# Shaping a minibinder for a cyanobacterial peptidoglycan-binding domain

How can a small helical protein grip a surface where aromatic rings, exposed backbone and charges of both signs lie side by side? It has to cover the greasy parts without depriving the polar ones of partners. This is the problem that a site on the Peptidoglycan-binding domain 1 protein from Cyanophyceae poses for a 91-residue minibinder. All structures and mutation effects here are computed predictions, not measurements.

Target sequence: MTAFSETFVKLPERSIKLRASGELELGDFGFSVQKLQEHLIRLGFYDGPIDGYLSPETAVSLRQAQAYLRLQVTGCCDAMTWQTLRQIGLKRA

Starting binder: SRADEIRRQVEVLMNGLELSPEERAEVRRKAEEILRRKAGGGDVSIAQAILILLPIFKEVQKAIGDDREKQEKLERAMIGDLAVMLEEASQ

A model of the two together, with the target as the first chain:
Amino acid sequence: MTAFSETFVKLPERSIKLRASGELELGDFGFSVQKLQEHLIRLGFYDGPIDGYLSPETAVSLRQAQAYLRLQVTGCCDAMTWQTLRQIGLKRA
Amino acid sequence: SRADEIRRQVEVLMNGLELSPEERAEVRRKAEEILRRKAGGGDVSIAQAILILLPIFKEVQKAIGDDREKQEKLERAMIGDLAVMLEEASQ
């Protein structure tokens, strides 16, 4: 494994896969998870905090949203889930 | 403002990585220095925000040191955050 110093400034292979590897799963955190939680609140499936932590509660809400949107119910915010959520979110509340 | 959004992103990162109060203080100090230098008082586009976040991510990486588990968590968070921001920039 390449040293950590290469991870941030030099991410050639990971940079190429950035769009495809933006998937979120249980235990992930960050601004991306906050955006996911905002989507789930707007759809009415999540009423917890927008804390940027993909908790079991967020994952349950994500599975409910996936079922509603006729996506594969994975509990992971994969590329298709992101794409679908973003299309709905472009209308803005 | 986009600068405030960047500050929020940094706080979420530090919370998820469970940084100590001293580590958080150092990251905040460095992040504000980077924001002042690169953003000034004007609007910051999403593309500029990405360029500001990259050196801030490096400061977070330095704060967690050789903690392999936290380094992996940081990498996943960075990839997710950048993916979301790049997608927003394409809109």

Each trial makes one mutation in the binder, starting from the best design so far, and is compared with that design.

## 1. Leu74→Tyr

Leu74, in the binder's helix 4, has no consistent contact with the target. What happens to binding if we go with Leu74→Tyr? It is predicted to weaken, so leucine stays. Tyrosine finds no regular partner either, yet the binder shifts on the target. The contacts do not explain the loss.

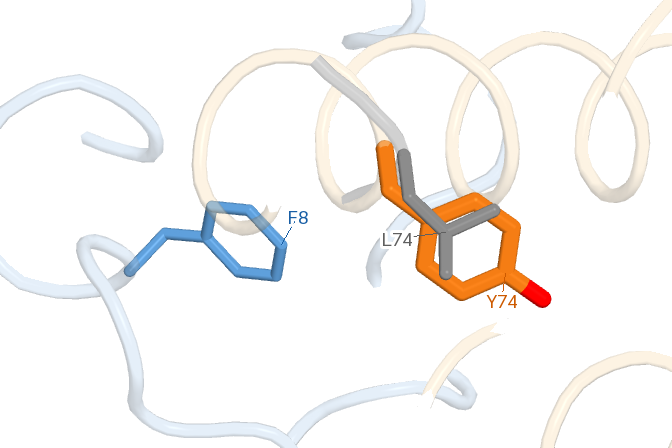
Leu74→Tyr, with the old side chain in gray, the new one in orange and target Phe8 in blue. Each close-up shows one of several predicted models, with close polar atoms joined by dashes; the text follows the consensus of the predictions, so the two can differ.

## 2. Lys73→Phe

Binder Lys73, in helix 4, rests against Phe29 in a target loop. Up, down or flat: where does binding go after Lys73→Phe? Far down, in the prediction. The variant cannot be placed reliably on the target. Pairing aromatic rings can be favorable, but lysine's flexible chain may fit beside Phe29 where a rigid ring cannot, and its charge may suit the acidic residues of that loop.

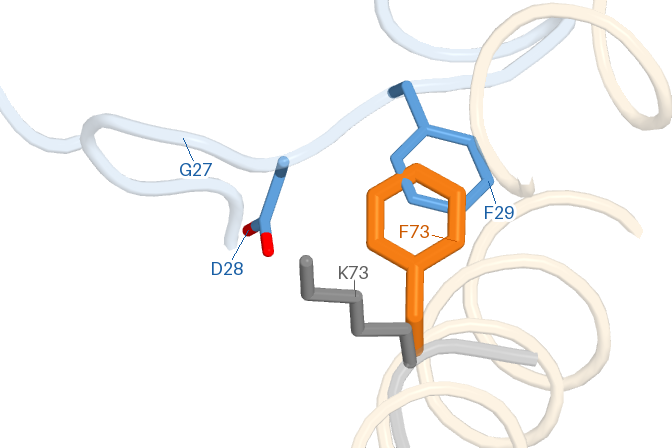
Lys73→Phe laid onto the earlier design's pose, with target Gly27, Asp28 and Phe29.

## 3. Glu88→Met

Near the end of helix 4, binder Glu88 only grazes target Lys35. How does Glu88→Met look for binding? Promising: predicted binding improves, and the mutation is carried forward. Methionine lies against both Phe31 and Lys35 of the target. Covering the ring and the lysine's hydrocarbon stem with a flexible nonpolar chain is probably worth more than a glancing encounter between opposite charges.

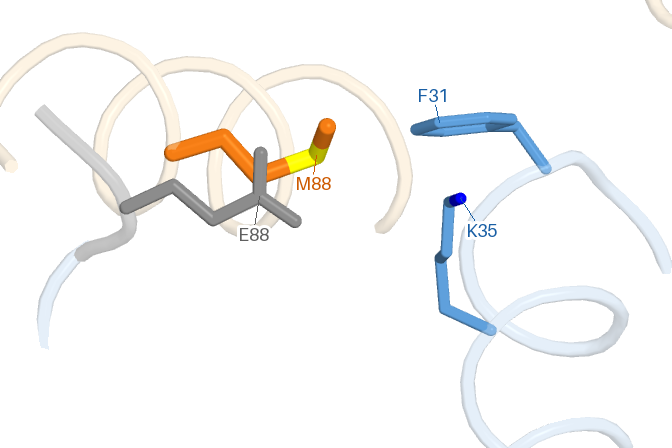
Glu88→Met with target Phe31 and Lys35.

## 4. Arg76→Asp

Binder Arg76, in helix 4, leans on target Glu25 and forms salt bridges with it and Asp28. What happens to binding with Arg76→Asp? Modelled binding gets much weaker, and arginine stays. No dependable arrangement of the complex emerges. Reversing the charge presumably removes the salt bridges and sets a carboxylate against an acidic loop that repels it.

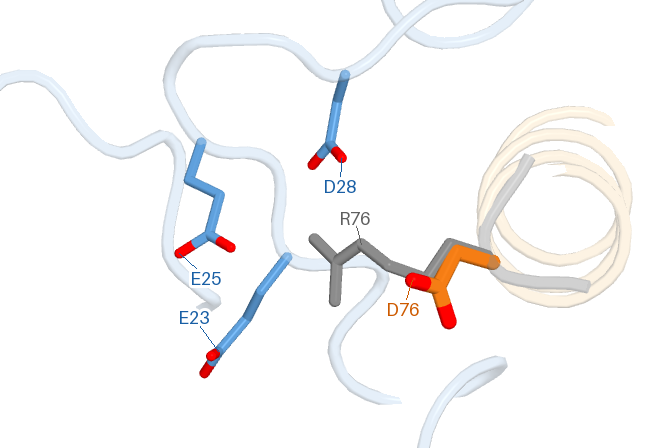
Arg76→Asp laid onto the earlier design's pose, with target Glu23, Glu25 and Asp28.

## 5. Val12→Asn

In binder helix 1, Val12 nestles against the target's loop residues Gly30 and Gly52. Is binding up, down or flat after Val12→Asn? Predicted binding is sharply down, and the binder's position becomes uncertain. Glycines let a compact nonpolar group come close to the backbone. Asparagine is similar in size to valine, but its amide would likely shed water here without gaining good hydrogen bonds.

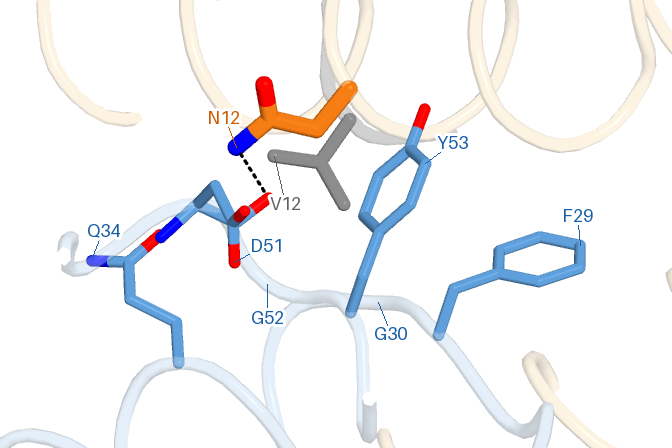
Val12→Asn with target residues including Phe29, Gly30, Asp51 and Gly52.

## 6. Gln61→Ile

Gln61, in binder helix 3, makes no lasting contact with the target. How does Gln61→Ile look for binding? Very poor; computed binding deteriorates greatly. Isoleucine does not engage the target either, so the contacts offer no explanation. An effect on the binder's own helical bundle is possible.

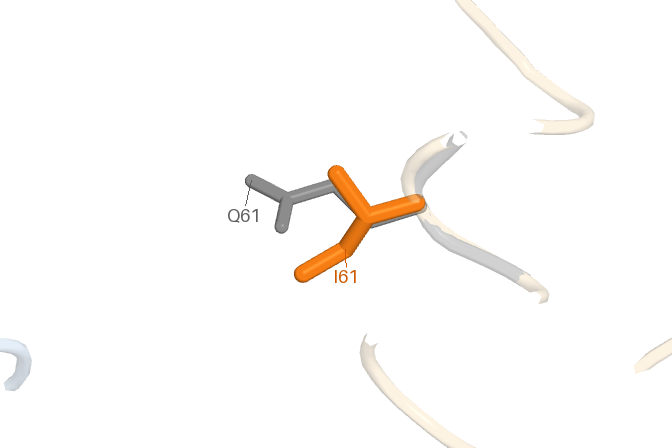
Gln61→Ile, with the old binder laid onto the new pose and no target residue close enough to draw.

## 7. Asp81→Ser

Binder Asp81, in helix 4, sits against target Gly30 and Phe31 and hydrogen-bonds to the backbone of Phe31 and Ser32, as well as to the Ser32 side chain. What happens if we go with Asp81→Ser? Binding is expected to be far weaker, and the model settles on no clear complex. Phe31 and Ser32 begin a target helix, where free backbone NH groups typically welcome a carboxylate. Serine probably lacks both the reach and the charge.

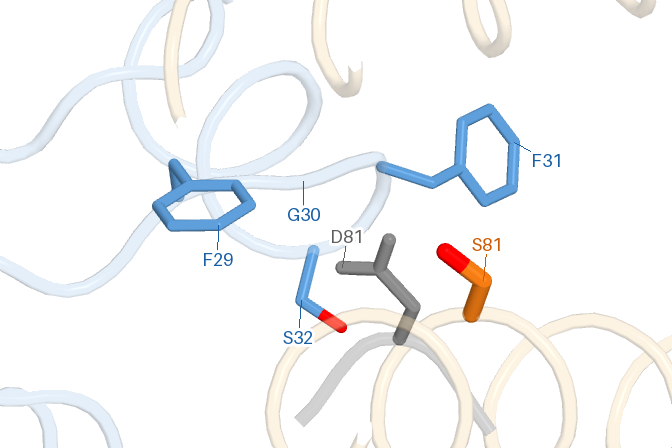
Asp81→Ser with target Phe29, Gly30, Phe31 and Ser32.

## 8. Leu17→Met

Binder Leu17, in helix 1, is among the side chains that surround target Phe29. Up, down or flat after Leu17→Met? Predicted binding is steeply down, with no trustworthy placement of the binder. The exchange keeps the position nonpolar, which suggests that shape matters: branched leucine may support the ring in a way that the more mobile methionine does not.

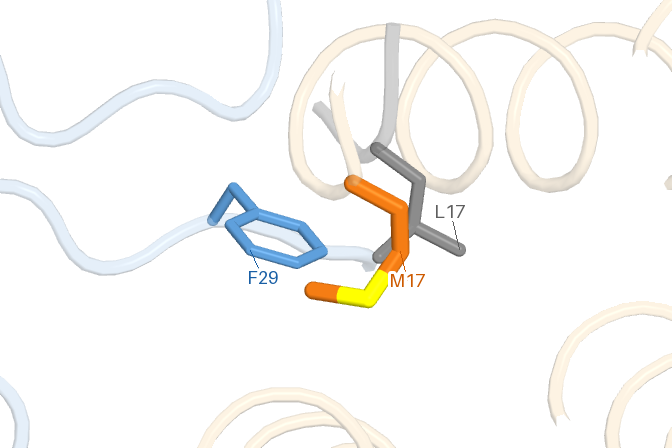
Leu17→Met with target Phe29.

## 9. Val12→Trp

The best design so far still has Val12 in helix 1, against target Gly30 and Gly52. How does Val12→Trp look for binding? Very poor; modelled binding falls a long way, and the docking is unresolved. Tryptophan is probably too large for so close an approach to the backbone. Together with the asparagine result, this points to a need for a side chain that is both small and nonpolar.

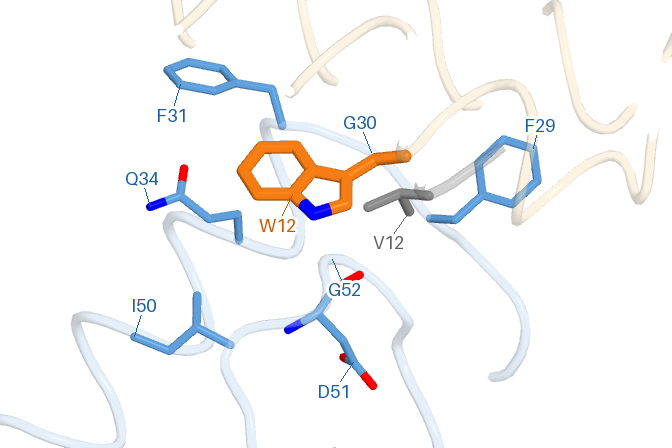
Val12→Trp with target residues including Gly30, Phe31, Gln34 and Gly52.

## 10. Asp81→Asn

Binder Asp81 hydrogen-bonds to target Phe31 and Ser32 through a carboxylate. What happens to binding if Asp81→Asn turns that group into an amide? It gets much weaker in the prediction, which yields no reliable bound structure. Asparagine keeps nearly the same shape, so reach alone seems insufficient. Like serine, it lacks the negative charge that likely suits the start of the target helix.

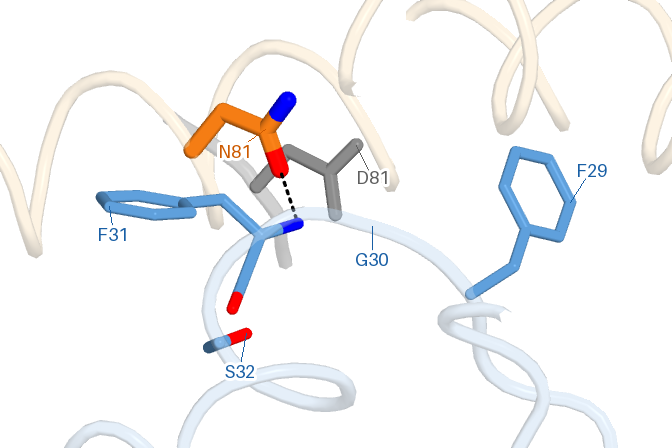
Asp81→Asn with target Phe29, Gly30, Phe31 and Ser32.

## 11. Gln9→Glu

Binder Gln9, in helix 1, lies against target Phe31. Does Gln9→Glu send binding up, send it down or leave it flat? Computed binding goes far down, and where the binder sits is left in doubt. Here an amide becomes a carboxylate of similar shape. A charged group is costlier to take out of water, and an aromatic ring probably offers little in return.

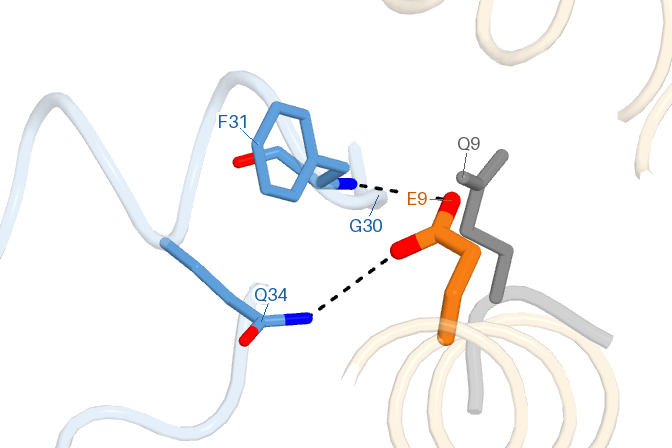
Gln9→Glu with target Gly30, Phe31 and Gln34.

## 12. Phe57→Leu

Phe57, in binder helix 3, has no regular partner on the target. How does Phe57→Leu look for binding? Very unfavorable, with a large predicted loss. Leucine has no such partner either, but the binder changes position. Direct contacts cannot account for this; perhaps the larger ring helps hold the binding helices in place.

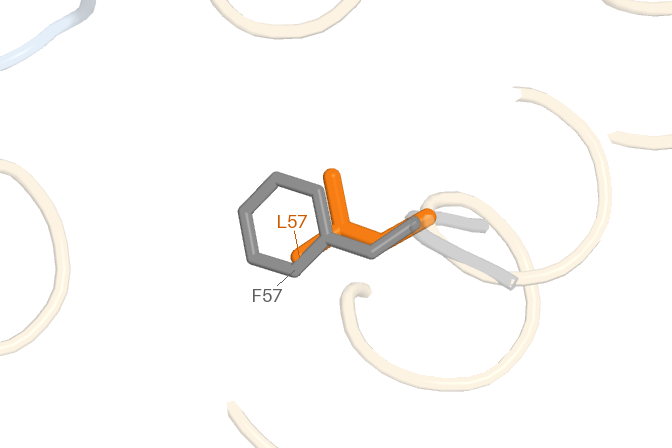
Phe57→Leu, with the old binder laid onto the new pose and no target residue near enough to show.

## 13. Ala83→Gly

Binder Ala83, in helix 4, just brushes target Arg19. What happens to binding if we go with Ala83→Gly? It is predicted to weaken, so alanine stays. The binder shifts, glycine comes into faint contact with target Ala20 and Ser21, and binder Val84 loses its contact with target Lys35. Glycine favors helices less than alanine does and may loosen this stretch.

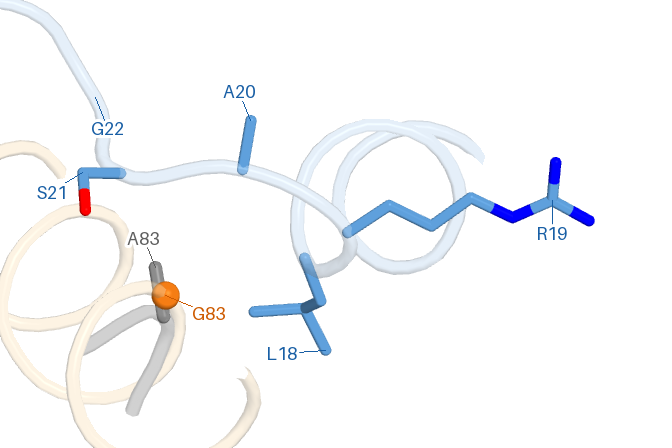
Ala83→Gly with the target stretch from Leu18 to Gly22.

## 14. Leu86→Lys

Binder Leu86 lies in helix 4 but does not consistently touch the target. Up, down or flat: binding after Leu86→Lys? Down, according to the model. The binder moves, and lysine gains no stable contact. The interface gives no clear reason, though a charge in place of leucine could disturb packing within the binder.

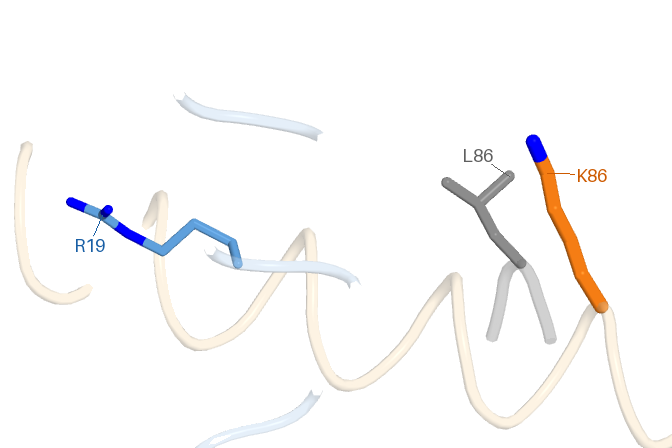
Leu86→Lys with target Arg19.

## 15. Glu87→Trp

Binder Glu87, in helix 4, rests on Arg86 in a target helix. How does Glu87→Trp look for binding? Promising: modelled binding improves, and Trp87 joins Met88 in the best design so far. Tryptophan keeps the contact with Arg86, while the binder shifts and its Glu5 meets target Phe31. A broad aromatic ring can lie favorably along arginine, which may explain the gain, although the new helix 1 contact could contribute too.

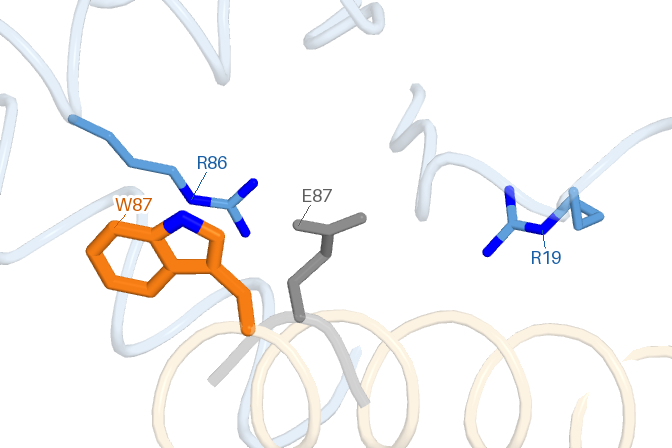
Glu87→Trp with target Arg19 and Arg86.

## 16. Ala83→Phe

In this updated complex, binder Ala83 skims target Ala20, Ser21 and Gly22. What happens to binding with Ala83→Phe? It is predicted to get much weaker. Phenylalanine presses against target Ser21, Gly22 and Trp82, but binder Glu5 loses its contact with target Phe31. The added bulk may spoil the fit elsewhere. Since glycine also fares worse, this position seems to suit a small residue that supports the helix.

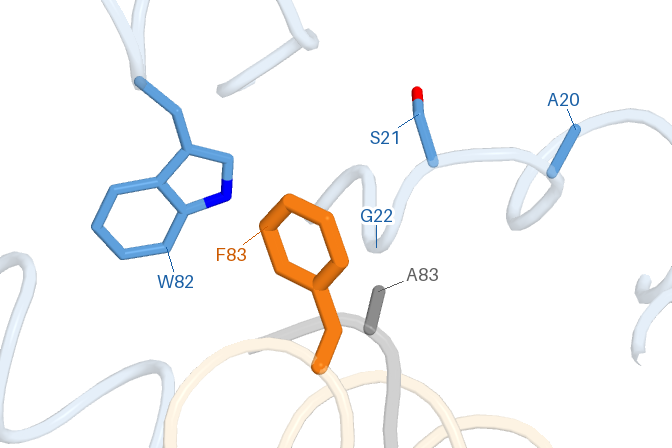
Ala83→Phe with target Ala20, Ser21, Gly22 and Trp82.

## 17. Val84→Tyr

Binder Val84, in helix 4, touches target Phe31, Ser32, Lys35 and Trp82. Is binding up, down or flat after Val84→Tyr? Up, in the prediction, and the mutation is kept. Tyrosine lies against target Lys35, Trp82 and Arg86 and hydrogen-bonds to His39. As the binder resettles, its Trp87 reaches target Leu90 and its Met88 leaves Lys35. A ring tipped with a hydroxyl seems well matched to this patch, covering nonpolar surface while reaching a polar partner.

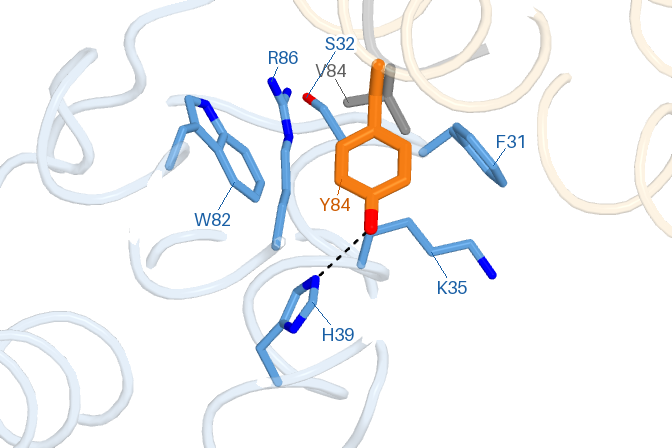
Val84→Tyr with target Phe31, Ser32, Lys35, His39, Trp82 and Arg86.

## 18. Asp81→Met

Binder Asp81 still rests on target Gly30 and Phe31, with hydrogen bonds to Phe31 and Ser32. How does Asp81→Met look for binding? Very poor; computed binding drops heavily, and no convincing bound arrangement remains. Methionine would presumably cover the target's polar groups without satisfying them. Serine, asparagine and methionine differ in size and polarity, but all lack the carboxylate.

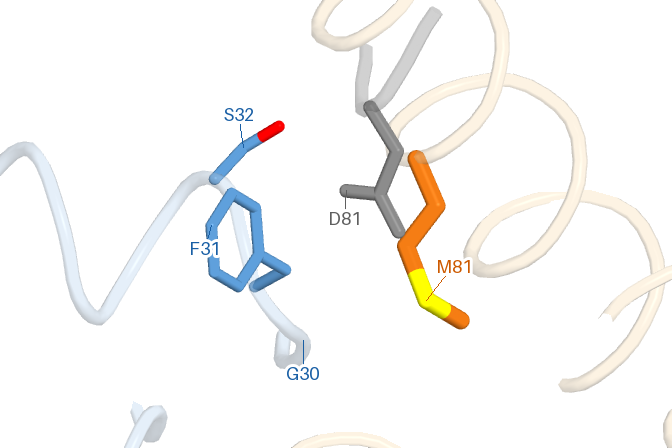
Asp81→Met with target Gly30, Phe31 and Ser32.

## 19. Gly80→Asn

Binder Gly80, in helix 4, makes only slight contact with target Gly22 and Ser32. What happens to binding if we go with Gly80→Asn? Nothing really; predicted binding is roughly unchanged, and glycine stays. Asparagine touches target Leu24 and hydrogen-bonds to the backbone of target Glu23, as binder Arg76 now also does. These bonds may do little more than replace those made with water.

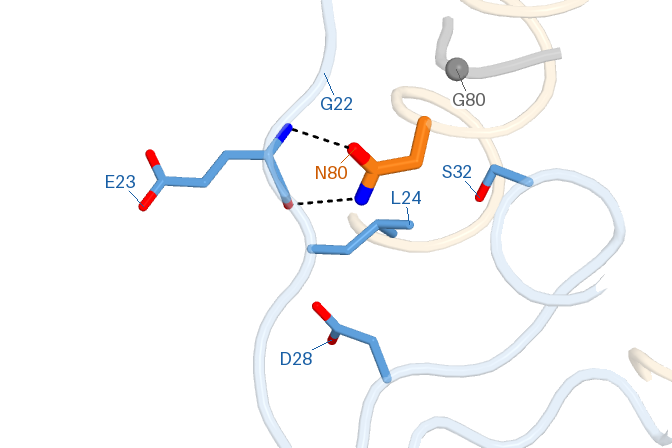
Gly80→Asn with target Gly22, Glu23, Leu24, Asp28 and Ser32.

## The resulting design

The best design overall comes from trial 17 and carries Val84→Tyr, Glu87→Trp and Glu88→Met. It is predicted to bind far better than the starting binder, and its interface is modelled with confidence.

Final binder: SRADEIRRQVEVLMNGLELSPEERAEVRRKAEEILRRKAGGGDVSIAQAILILLPIFKEVQKAIGDDREKQEKLERAMIGDLAYMLWMASQ

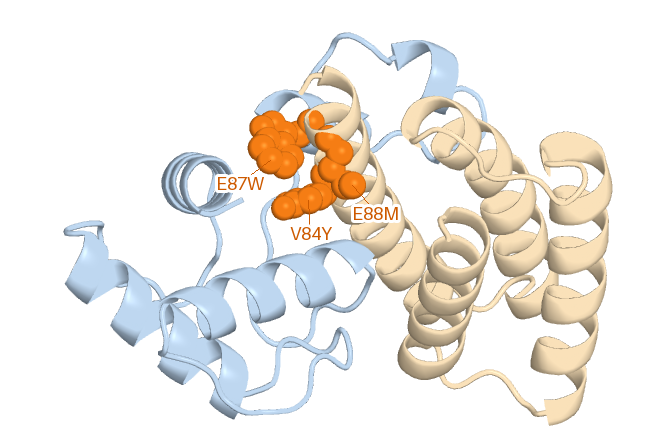
The whole final complex, with the target in pale blue, the binder in pale orange and the side chains that differ from the start as orange spheres.

## What this target wants from a binder

The predictions favor an interface carried by binder helices 1 and 4, with charges placed where the target can complement them. Asp81 supplies a carboxylate to the start of the target helix at Phe31 and Ser32, and Arg76 supplies a positive charge to target Glu25 and Asp28.

Around the target's loops, they favor a close fit. Binder Leu17 and Lys73 flank target Phe29, along with Leu13 and Ala77, which are untested. Small, nonpolar Val12 suits target Gly30 and Gly52, and neutral Gln9 suits the neighboring Phe31.

The predicted gains come from large, uncharged side chains near the end of helix 4: Tyr84 against target Lys35, His39, Trp82 and Arg86, Trp87 against target Arg86 and Leu90, and Met88, beside the binder's Met85, against target Phe31.

The predictions argue against neutralizing binder position 81, putting an acid at 9 or 76, adding bulk or polarity at 12, placing phenylalanine at 73 or methionine at 17, and replacing Ala83 with glycine or a large ring. They also favor keeping Phe57, Gln61, Leu74 and Leu86 over the replacements tried, although none has a steady hold on the target. Added contacts alone, as at positions 80 and 83, do not ensure better predicted binding.